# Redesigning a minibinder against cellulose synthase

The starting design is an 85-residue minibinder with two strands lying between two helices in its sequence. It has no well-defined position on its target, a cellulose synthase sequence that may represent just one domain. Every structure and every verdict on binding here comes from computation, and none from measurement.

Target sequence: MKQEDLQTSTTLDYYRQRQTQPGWQDLVGLLIAGISDNAGDEDKRQFLNLVGEQLACRFPQPAAATVGELEDGLNRLWSGFHWGYVRLTPEATALSLRHCATPAGQSEPVWVSGLAAVLEGAYARWLLDQGGQRHVALRWQQDSAGGEMTFRYENSR

Starting design: MEEEELDEEVREEVEEILEEAEEEMREVREEAGGAKPFAELSVEGREVSYLVLIESDDLEEARELNREVKRRLRRYAERIREVLQ

Backbone model:
Amino acid sequence: MKQEDLQTSTTLDYYRQRQTQPGWQDLVGLLIAGISDNAGDEDKRQFLNLVGEQLACRFPQPAAATVGELEDGLNRLWSGFHWGYVRLTPEATALSLRHCATPAGQSEPVWVSGLAAVLEGAYARWLLDQGGQRHVALRWQQDSAGGEMTFRYENSR
Amino acid sequence: MEEEELDEEVREEVEEILEEAEEEMREVREEAGGAKPFAELSVEGREVSYLVLIESDDLEEARELNREVKRRLRRYAERIREVLQ
Repeated sequence: MKQEDLQTSTTLDYYRQRQTQPGWQDLVGLLIAGISDNAGDEDKRQFLNLVGEQLACRFPQPAAATVGELEDGLNRLWSGFHWGYVRLTPEATALSLRHCATPAGQSEPVWVSGLAAVLEGAYARWLLDQGGQRHVALRWQQDSAGGEMTFRYENSR
Repeated sequence: MEEEELDEEVREEVEEILEEAEEEMREVREEAGGAKPFAELSVEGREVSYLVLIESDDLEEARELNREVKRRLRRYAERIREVLQ
């Protein structure tokens, strides 16, 4: 192992964490809390779903034939954002998206539900772009243990 | 109203085609061996679309299965579009 490469990578990771989390993440947390204080839960969710959709529009993903192709594109984006990573798992009647190592805000339920609402909108739009439909529900499973959030894309026919 | 009646007959026919597609996709999932396909055919208004993503350790197998599943779903989509006018 090259000691210089490891040292440089560790130093870069240190500065990236400091530059992308302090301040900006606090500000986003305060904005989400403000929305939560001034809107009902469904209105907050719908607004943040729209924010997530706009995120996906700004960072579109190329057409993918495989889970790995879509995961790779999404995880390149998440790596640059420092928003963790996602794993996609096909199931018998659904596509499961497990977003891991989500950014640790204030660890408040408000932060978690806000981030989940943004991710719902983003993932729904990316799946729409891959051939899905707007009416197919993509839903956060209301889990957050260990910084993981699970979303299910399932047509309830 | 006339559109509601046509929509009801049309809706029933579309649902039958969707059920056929779902049954075929269930068979594909059972026969896929180590691959795990996700395949969804859906209709919104008059638009028909399908999403196919294959999980497999063998990338070539996944791409081939993706093409085959899309080919099968396209035939169902064409039938649905014919019914929808």

Each mutant is made from, and compared with, the baseline, meaning the best design so far. All mutations are in the binder.

## Mutant 1

Problem: What does Ser42→Glu, in the first strand, do to predicted binding?

Solution: Predicted binding is weaker. A small hydroxyl side chain gives way to a longer, negatively charged one, but neither design docks convincingly, so no contact can account for the result. The starting design remains the baseline.

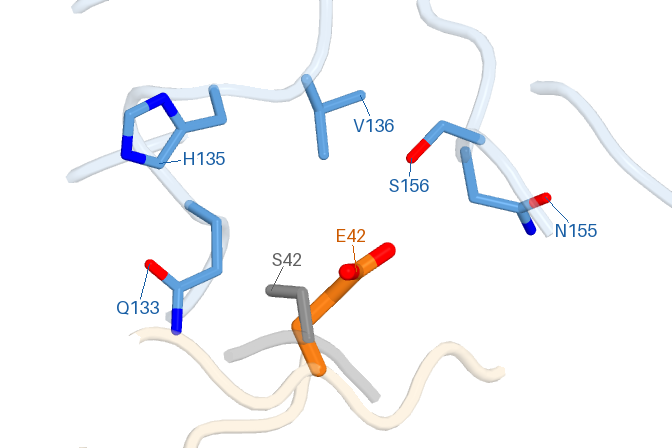
Ser42→Glu with target Gln133, His135 and Asn155, showing the old side chain in gray, the new one in orange and target residues in blue. These views use one predicted model apiece and draw its polar contacts as dashes; the text counts only contacts that most of the models share.

## Mutant 2

Problem: How does Ala62→Glu, in the second helix, compare with the baseline?

Solution: The mutant is a poorer predicted binder and is set aside. Both residues are comfortable in helices, though glutamate adds bulk and charge. With no reliable placement before or after, the cause is unknown.

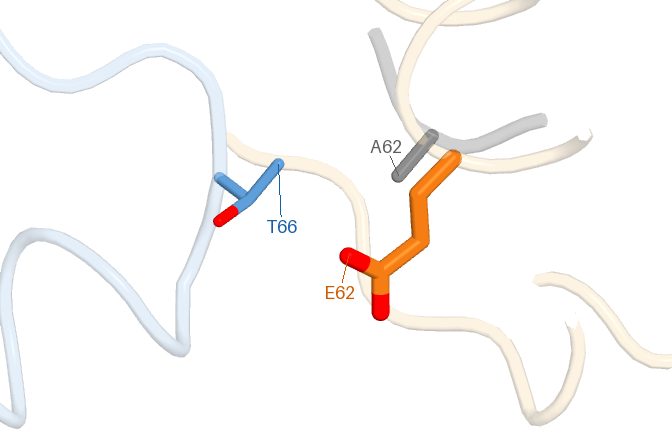
Ala62→Glu with target Thr66.

## Mutant 3

Problem: What follows from Leu53→Gln, in the second strand?

Solution: Predicted affinity falls, so leucine stays. Trading a hydrocarbon side chain for a polar amide might cost hydrophobic packing, but the binder's position is too uncertain to show this.

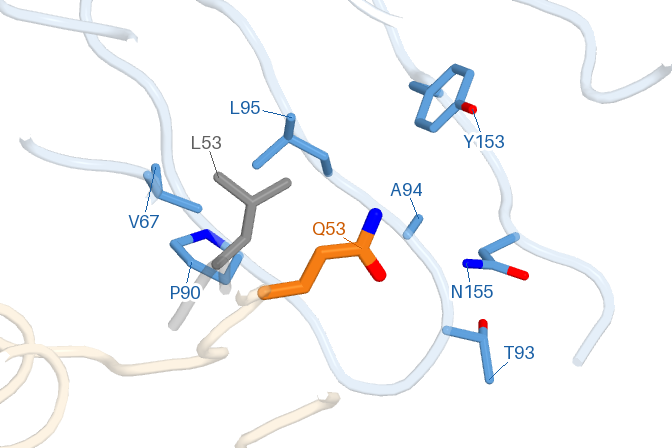
Leu53→Gln with target Val67, Pro90, Leu95 and Tyr153, the old binder laid onto the new pose.

## Mutant 4

Problem: How does Glu22→Asn + Leu53→Asp fare?

Solution: This pair weakens predicted binding and is dropped. It removes a charge from the first helix and adds one to the second strand, and the docking remains unsettled. Both polar replacements for Leu53 have now lost ground, hinting at a hydrophobic preference, although the mutation at 22 could contribute here.

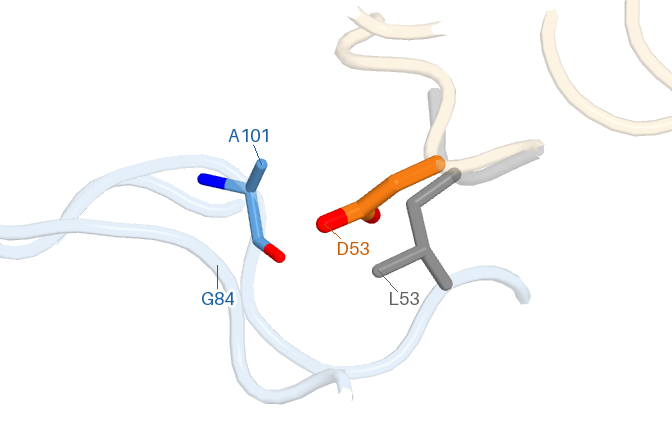
Leu53→Asp with target Gly84 and Ala101, the old binder laid onto the new pose.

## Mutant 5

Problem: What is the effect of Phe38→Ser, in the first strand?

Solution: The result is a poorer predicted binder, and phenylalanine is kept. Serine offers far less surface to bury than an aromatic ring, which is a plausible cost, but neither model gives trustworthy contacts to confirm it.

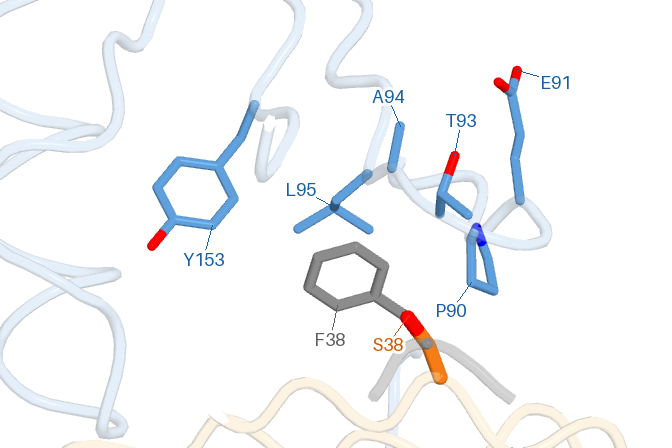
Phe38→Ser with target Pro90, Thr93, Leu95 and Tyr153.

## Mutant 6

Problem: Which way does Leu18→Gln + Ala62→Leu move predicted affinity?

Solution: Predicted affinity falls, leaving the baseline unchanged. The first helix loses a hydrophobic side chain and the second gains a bulkier one. Either could disturb the binder's own packing, but without a settled complex the two cannot be told apart.

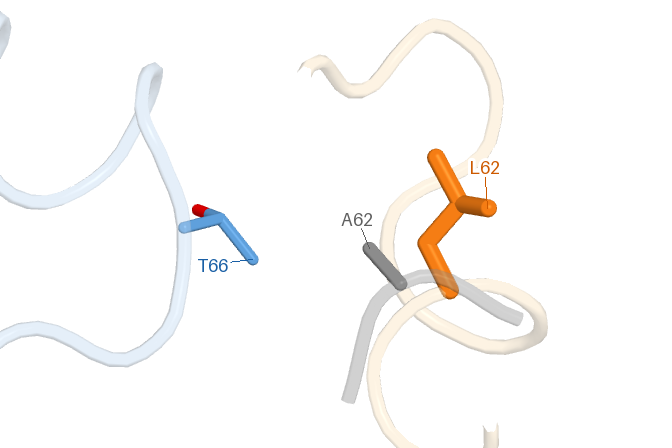
Ala62→Leu with target Thr66.

## Mutant 7

Problem: What does Ser49→Gly, in the second strand, do to predicted binding?

Solution: Predicted binding is stronger, and this mutant becomes the baseline. The binder now takes up a defined position, with Gly49 just brushing Gly131 and Gln133 in a target loop. Such light contact is unlikely to supply the gain itself. Removing the side chain may instead let the strand approach the loop, or give its backbone useful freedom.

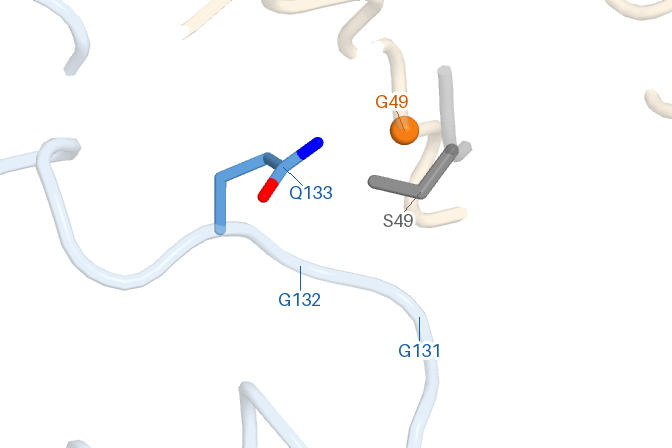
Ser49→Gly with target Gly131, Gly132 and Gln133.

## Mutant 8

Problem: How does Glu40→Asn + Glu55→Asp, with a mutation in each strand, compare with the baseline?

Solution: It is a better predicted binder, and both mutations are carried forward. Glu40 hydrogen-bonds to target Asn155. Asn40 keeps that bond, adds one to the backbone of target Thr93 and rests against target Tyr153. Unlike a carboxylate, its amide can donate hydrogen bonds as well as accept them. Asp55 retains Glu55's contact with target Pro90 but loses the one with Val67.

Elsewhere, binder Ala39 forms a backbone hydrogen bond with target Ala92, and binder Phe38 meets target Thr93. Binder Arg29 gives up its bond to the Ala92 backbone and leans on target Glu91, while binder Glu15 and Glu22 lose their salt bridges to target Arg157. A closer fit of the first strand may outweigh these losses, though neither mutation can be credited alone.

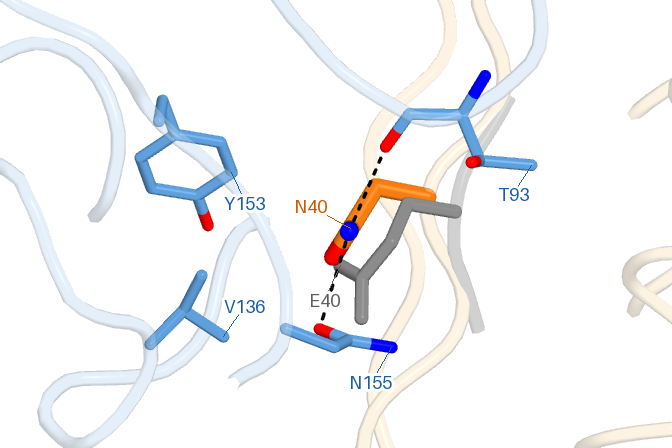
Glu40→Asn with target Thr93, Val136, Tyr153 and Asn155.

## Mutant 9

Problem: What follows from Ile54→Pro + Asp55→Phe, side by side in the second strand?

Solution: Predicted affinity falls sharply, and the pair is rejected. In the baseline, Ile54 makes backbone hydrogen bonds with target Ala65 and Val67, and Asp55 sits against target Pro90. The mutant no longer docks in a dependable way. Proline has no backbone NH to donate, so it probably disrupts this pairing, although the bulky Phe55 may also interfere.

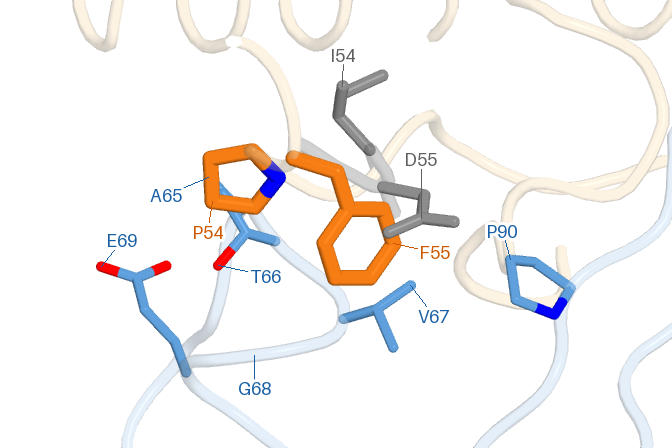
Ile54→Pro + Asp55→Phe with target Ala65, Val67 and Pro90, the mutant laid onto the earlier design's pose.

## Mutant 10

Problem: How does Val43→Ala + Leu51→Ile, again spanning both strands, fare?

Solution: Predicted binding strengthens, making this the new baseline. Val43 has no consistent target contact, whereas the backbone of Ala43 hydrogen-bonds to target His135. Leu51 lies against target Leu127, Gln130 and Tyr153; Ile51 keeps the first two and exchanges Tyr153 for Gly131 and Gly132. Binder Leu59 loses touch with target Glu69.

Isoleucine favors strands, and its branched shape may suit the glycine loop that follows the target helix. The gain could come from either mutation or both.

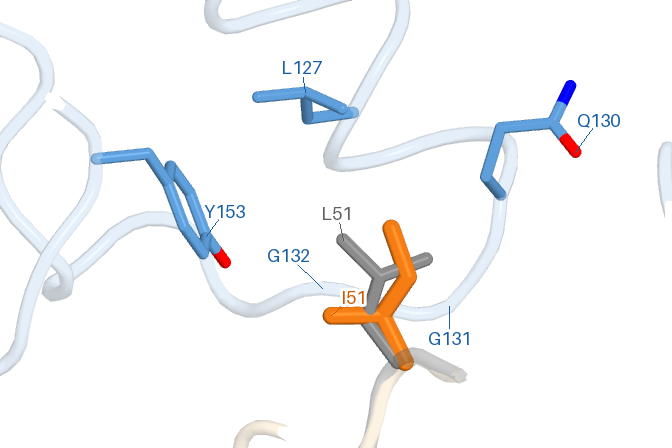
Leu51→Ile with target Leu127, Gln130, Gly131, Gly132 and Tyr153.

## Mutant 11

Problem: What is the effect of Asn40→Ser + Asp55→Glu?

Solution: The mutant is a poorer predicted binder and is not kept. Ser40 only grazes target Asn155, giving up asparagine's hydrogen bonds and its packing on target Tyr153. Glu55 touches target Val67 and Pro90, just as Asp55 does in this baseline.

Binder Phe38 loses target Thr93, and binder Arg29 moves from target Pro90 and Glu91 to a bond with the Ala92 backbone. Binder Glu15 regains its salt bridge to target Arg157 and binder Ser42 meets target Gln133, without making up the difference. The contacts suggest that serine is too short at 40, but that mutation is not tested alone.

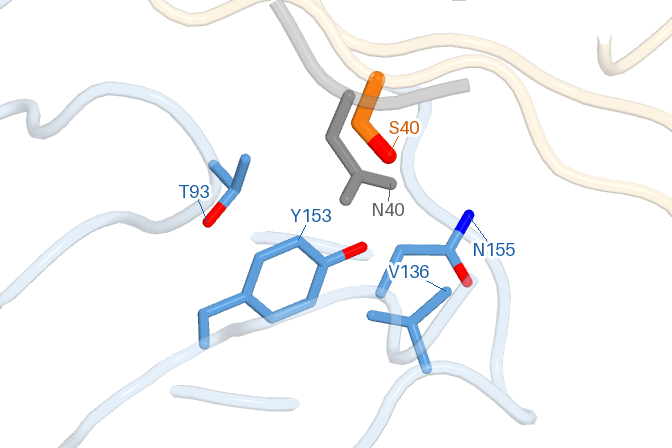
Asn40→Ser with target Thr93, Val136, Tyr153 and Asn155.

## Mutant 12

Problem: Which way does Arg29→Leu + Phe38→Met move predicted affinity?

Solution: Predicted affinity drops steeply, so the baseline stands. From the first helix, Arg29 hydrogen-bonds to the backbone of target Pro90 and lies along Glu91 and Ala92. Leu29, with no side-chain donor, keeps only the Ala92 contact. Phe38 covers target Pro90, Thr93, Ala94, Leu95 and Tyr153, and Met38 reaches all but Tyr153.

Losing the polar anchor, the broad aromatic ring or both may explain the drop. The salt bridge from binder Glu15 to target Arg157 reappears and again fails to compensate.

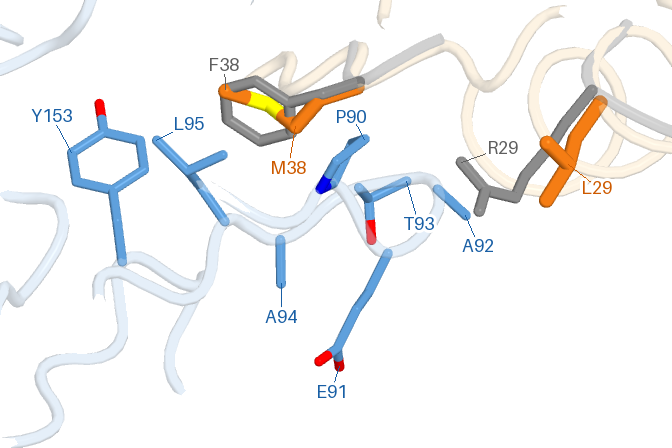
Arg29→Leu + Phe38→Met with target Pro90, Glu91, Ala92, Leu95 and Tyr153.

## Mutant 13

Problem: What does Asn40→Gln + Gly49→Ala do to predicted binding?

Solution: Predicted binding is much weaker, and both mutations are discarded. Gln40 keeps the amide but loses the hydrogen bonds, merely skimming target Thr93, Val136, Tyr153 and Asn155. Ala49 presses on target Gln133, which glycine only brushes. Binder Arg29 also loses target Pro90 and Glu91, and binder Phe38 loses target Thr93.

Each mutation adds a carbon where space may be tight. That reading fits the earlier results with longer glutamate at 40 and with serine at 49, but the separate effects are unresolved.

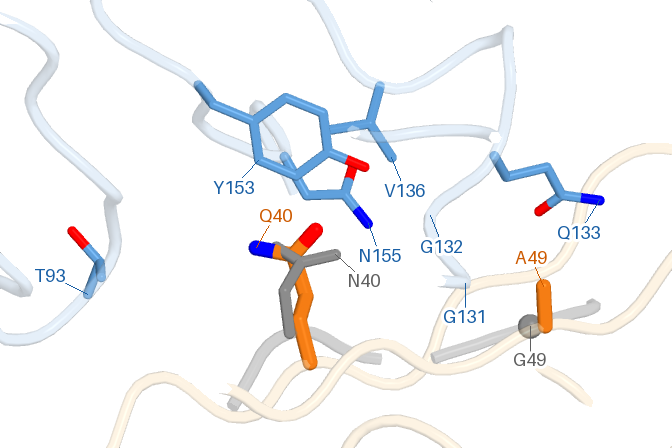
Asn40→Gln + Gly49→Ala with target Thr93, Gly131, Gln133, Tyr153 and Asn155.

## Mutant 14

Problem: How does Pro37→Ile, in the first strand, compare with the baseline?

Solution: It is a better predicted binder and takes over as the baseline. Both residues make only glancing contact with target Glu91 and Ala92. Binder Arg29 switches its hydrogen bond from the target Pro90 backbone to that of Ala92 and leaves Glu91, while the backbone of binder Leu41 loses a bond to target Asn155.

These contacts do not explain the gain. Isoleucine may simply support the strand better than proline does.

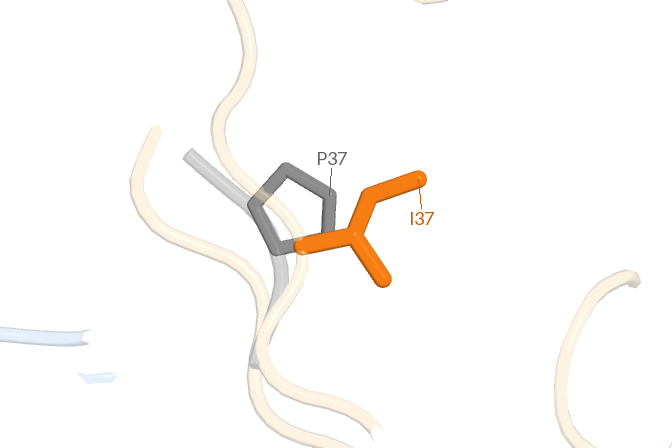
Pro37→Ile, with no target residue close enough to be drawn.

## Mutant 15

Problem: What follows from Glu44→Pro, in the first strand?

Solution: Predicted affinity falls, and glutamate is retained. Glu44 rests on target His135, and Pro44 touches both His135 and Gln133. However, binder Ser42 loses its hydrogen bond and packing with His135, and binder Ile51 loses target Gly131. Proline's rigid ring probably reshapes the strand, costing its neighbors more than it adds.

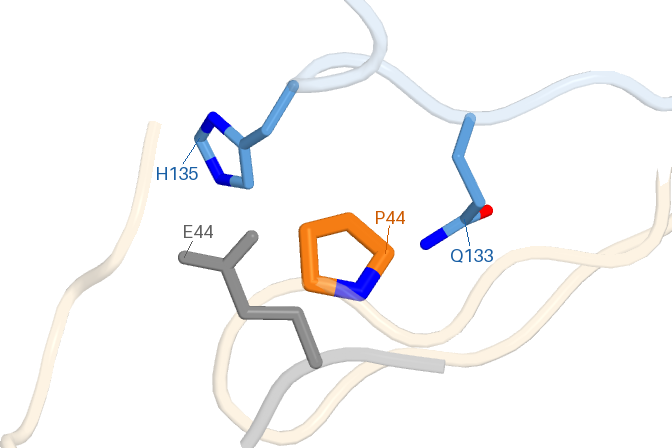
Glu44→Pro with target Gln133 and His135.

## The final design

The best design is mutant 14, which carries Pro37→Ile + Glu40→Asn + Val43→Ala + Ser49→Gly + Leu51→Ile + Glu55→Asp. Its predicted binding is far stronger than that of the starting design, and its interface is modelled with confidence.

Final sequence: MEEEELDEEVREEVEEILEEAEEEMREVREEAGGAKIFANLSAEGREVGYIVLIDSDDLEEARELNREVKRRLRRYAERIREVLQ

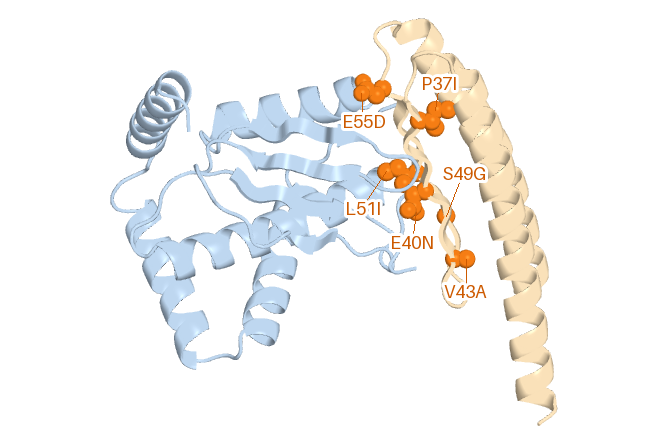
The whole final complex, with the target in pale blue, the binder in pale orange and side chains that differ from the start as orange spheres.

## What this target wants from a binder

The predictions favor strands that lie close to the target's loops, with backbone hydrogen bonds from binder Ala39 to target Ala92, binder Tyr50 to target Gly131, and binder Ile54 to target Ala65 and Val67.

In the first strand, they favor an aromatic ring at 38 over the target patch from Pro90 to Leu95 and Tyr153, and a short amide at 40 linking target Thr93 and Asn155. Binder Ser42 and Glu44 engage target His135, and isoleucine is preferred to proline at 37. In the second strand, the favored pattern is glycine at 49, a branched hydrophobe at 51 near target Leu127, leucine at 53 against target Ala64 and Thr66, and aspartate at 55 beside target Val67 and Pro90.

The helices complete the interface. Binder Arg29 and Asn66 bond to the backbones of target Ala92 and Ala65 respectively, while binder Leu59 packs against target Thr66 and Glu69, and binder Arg63 forms a salt bridge with that glutamate. Positions 59, 63 and 66 are never varied, and the preferences at 29, 40, 43, 51 and 55 rest on paired mutations.

The predictions argue against proline at 37, 44 and probably 54, a side chain at 49, polar residues at 53, and giving up the ring at 38. They offer no support for pursuing salt bridges to target Arg157 at the expense of a close strand fit.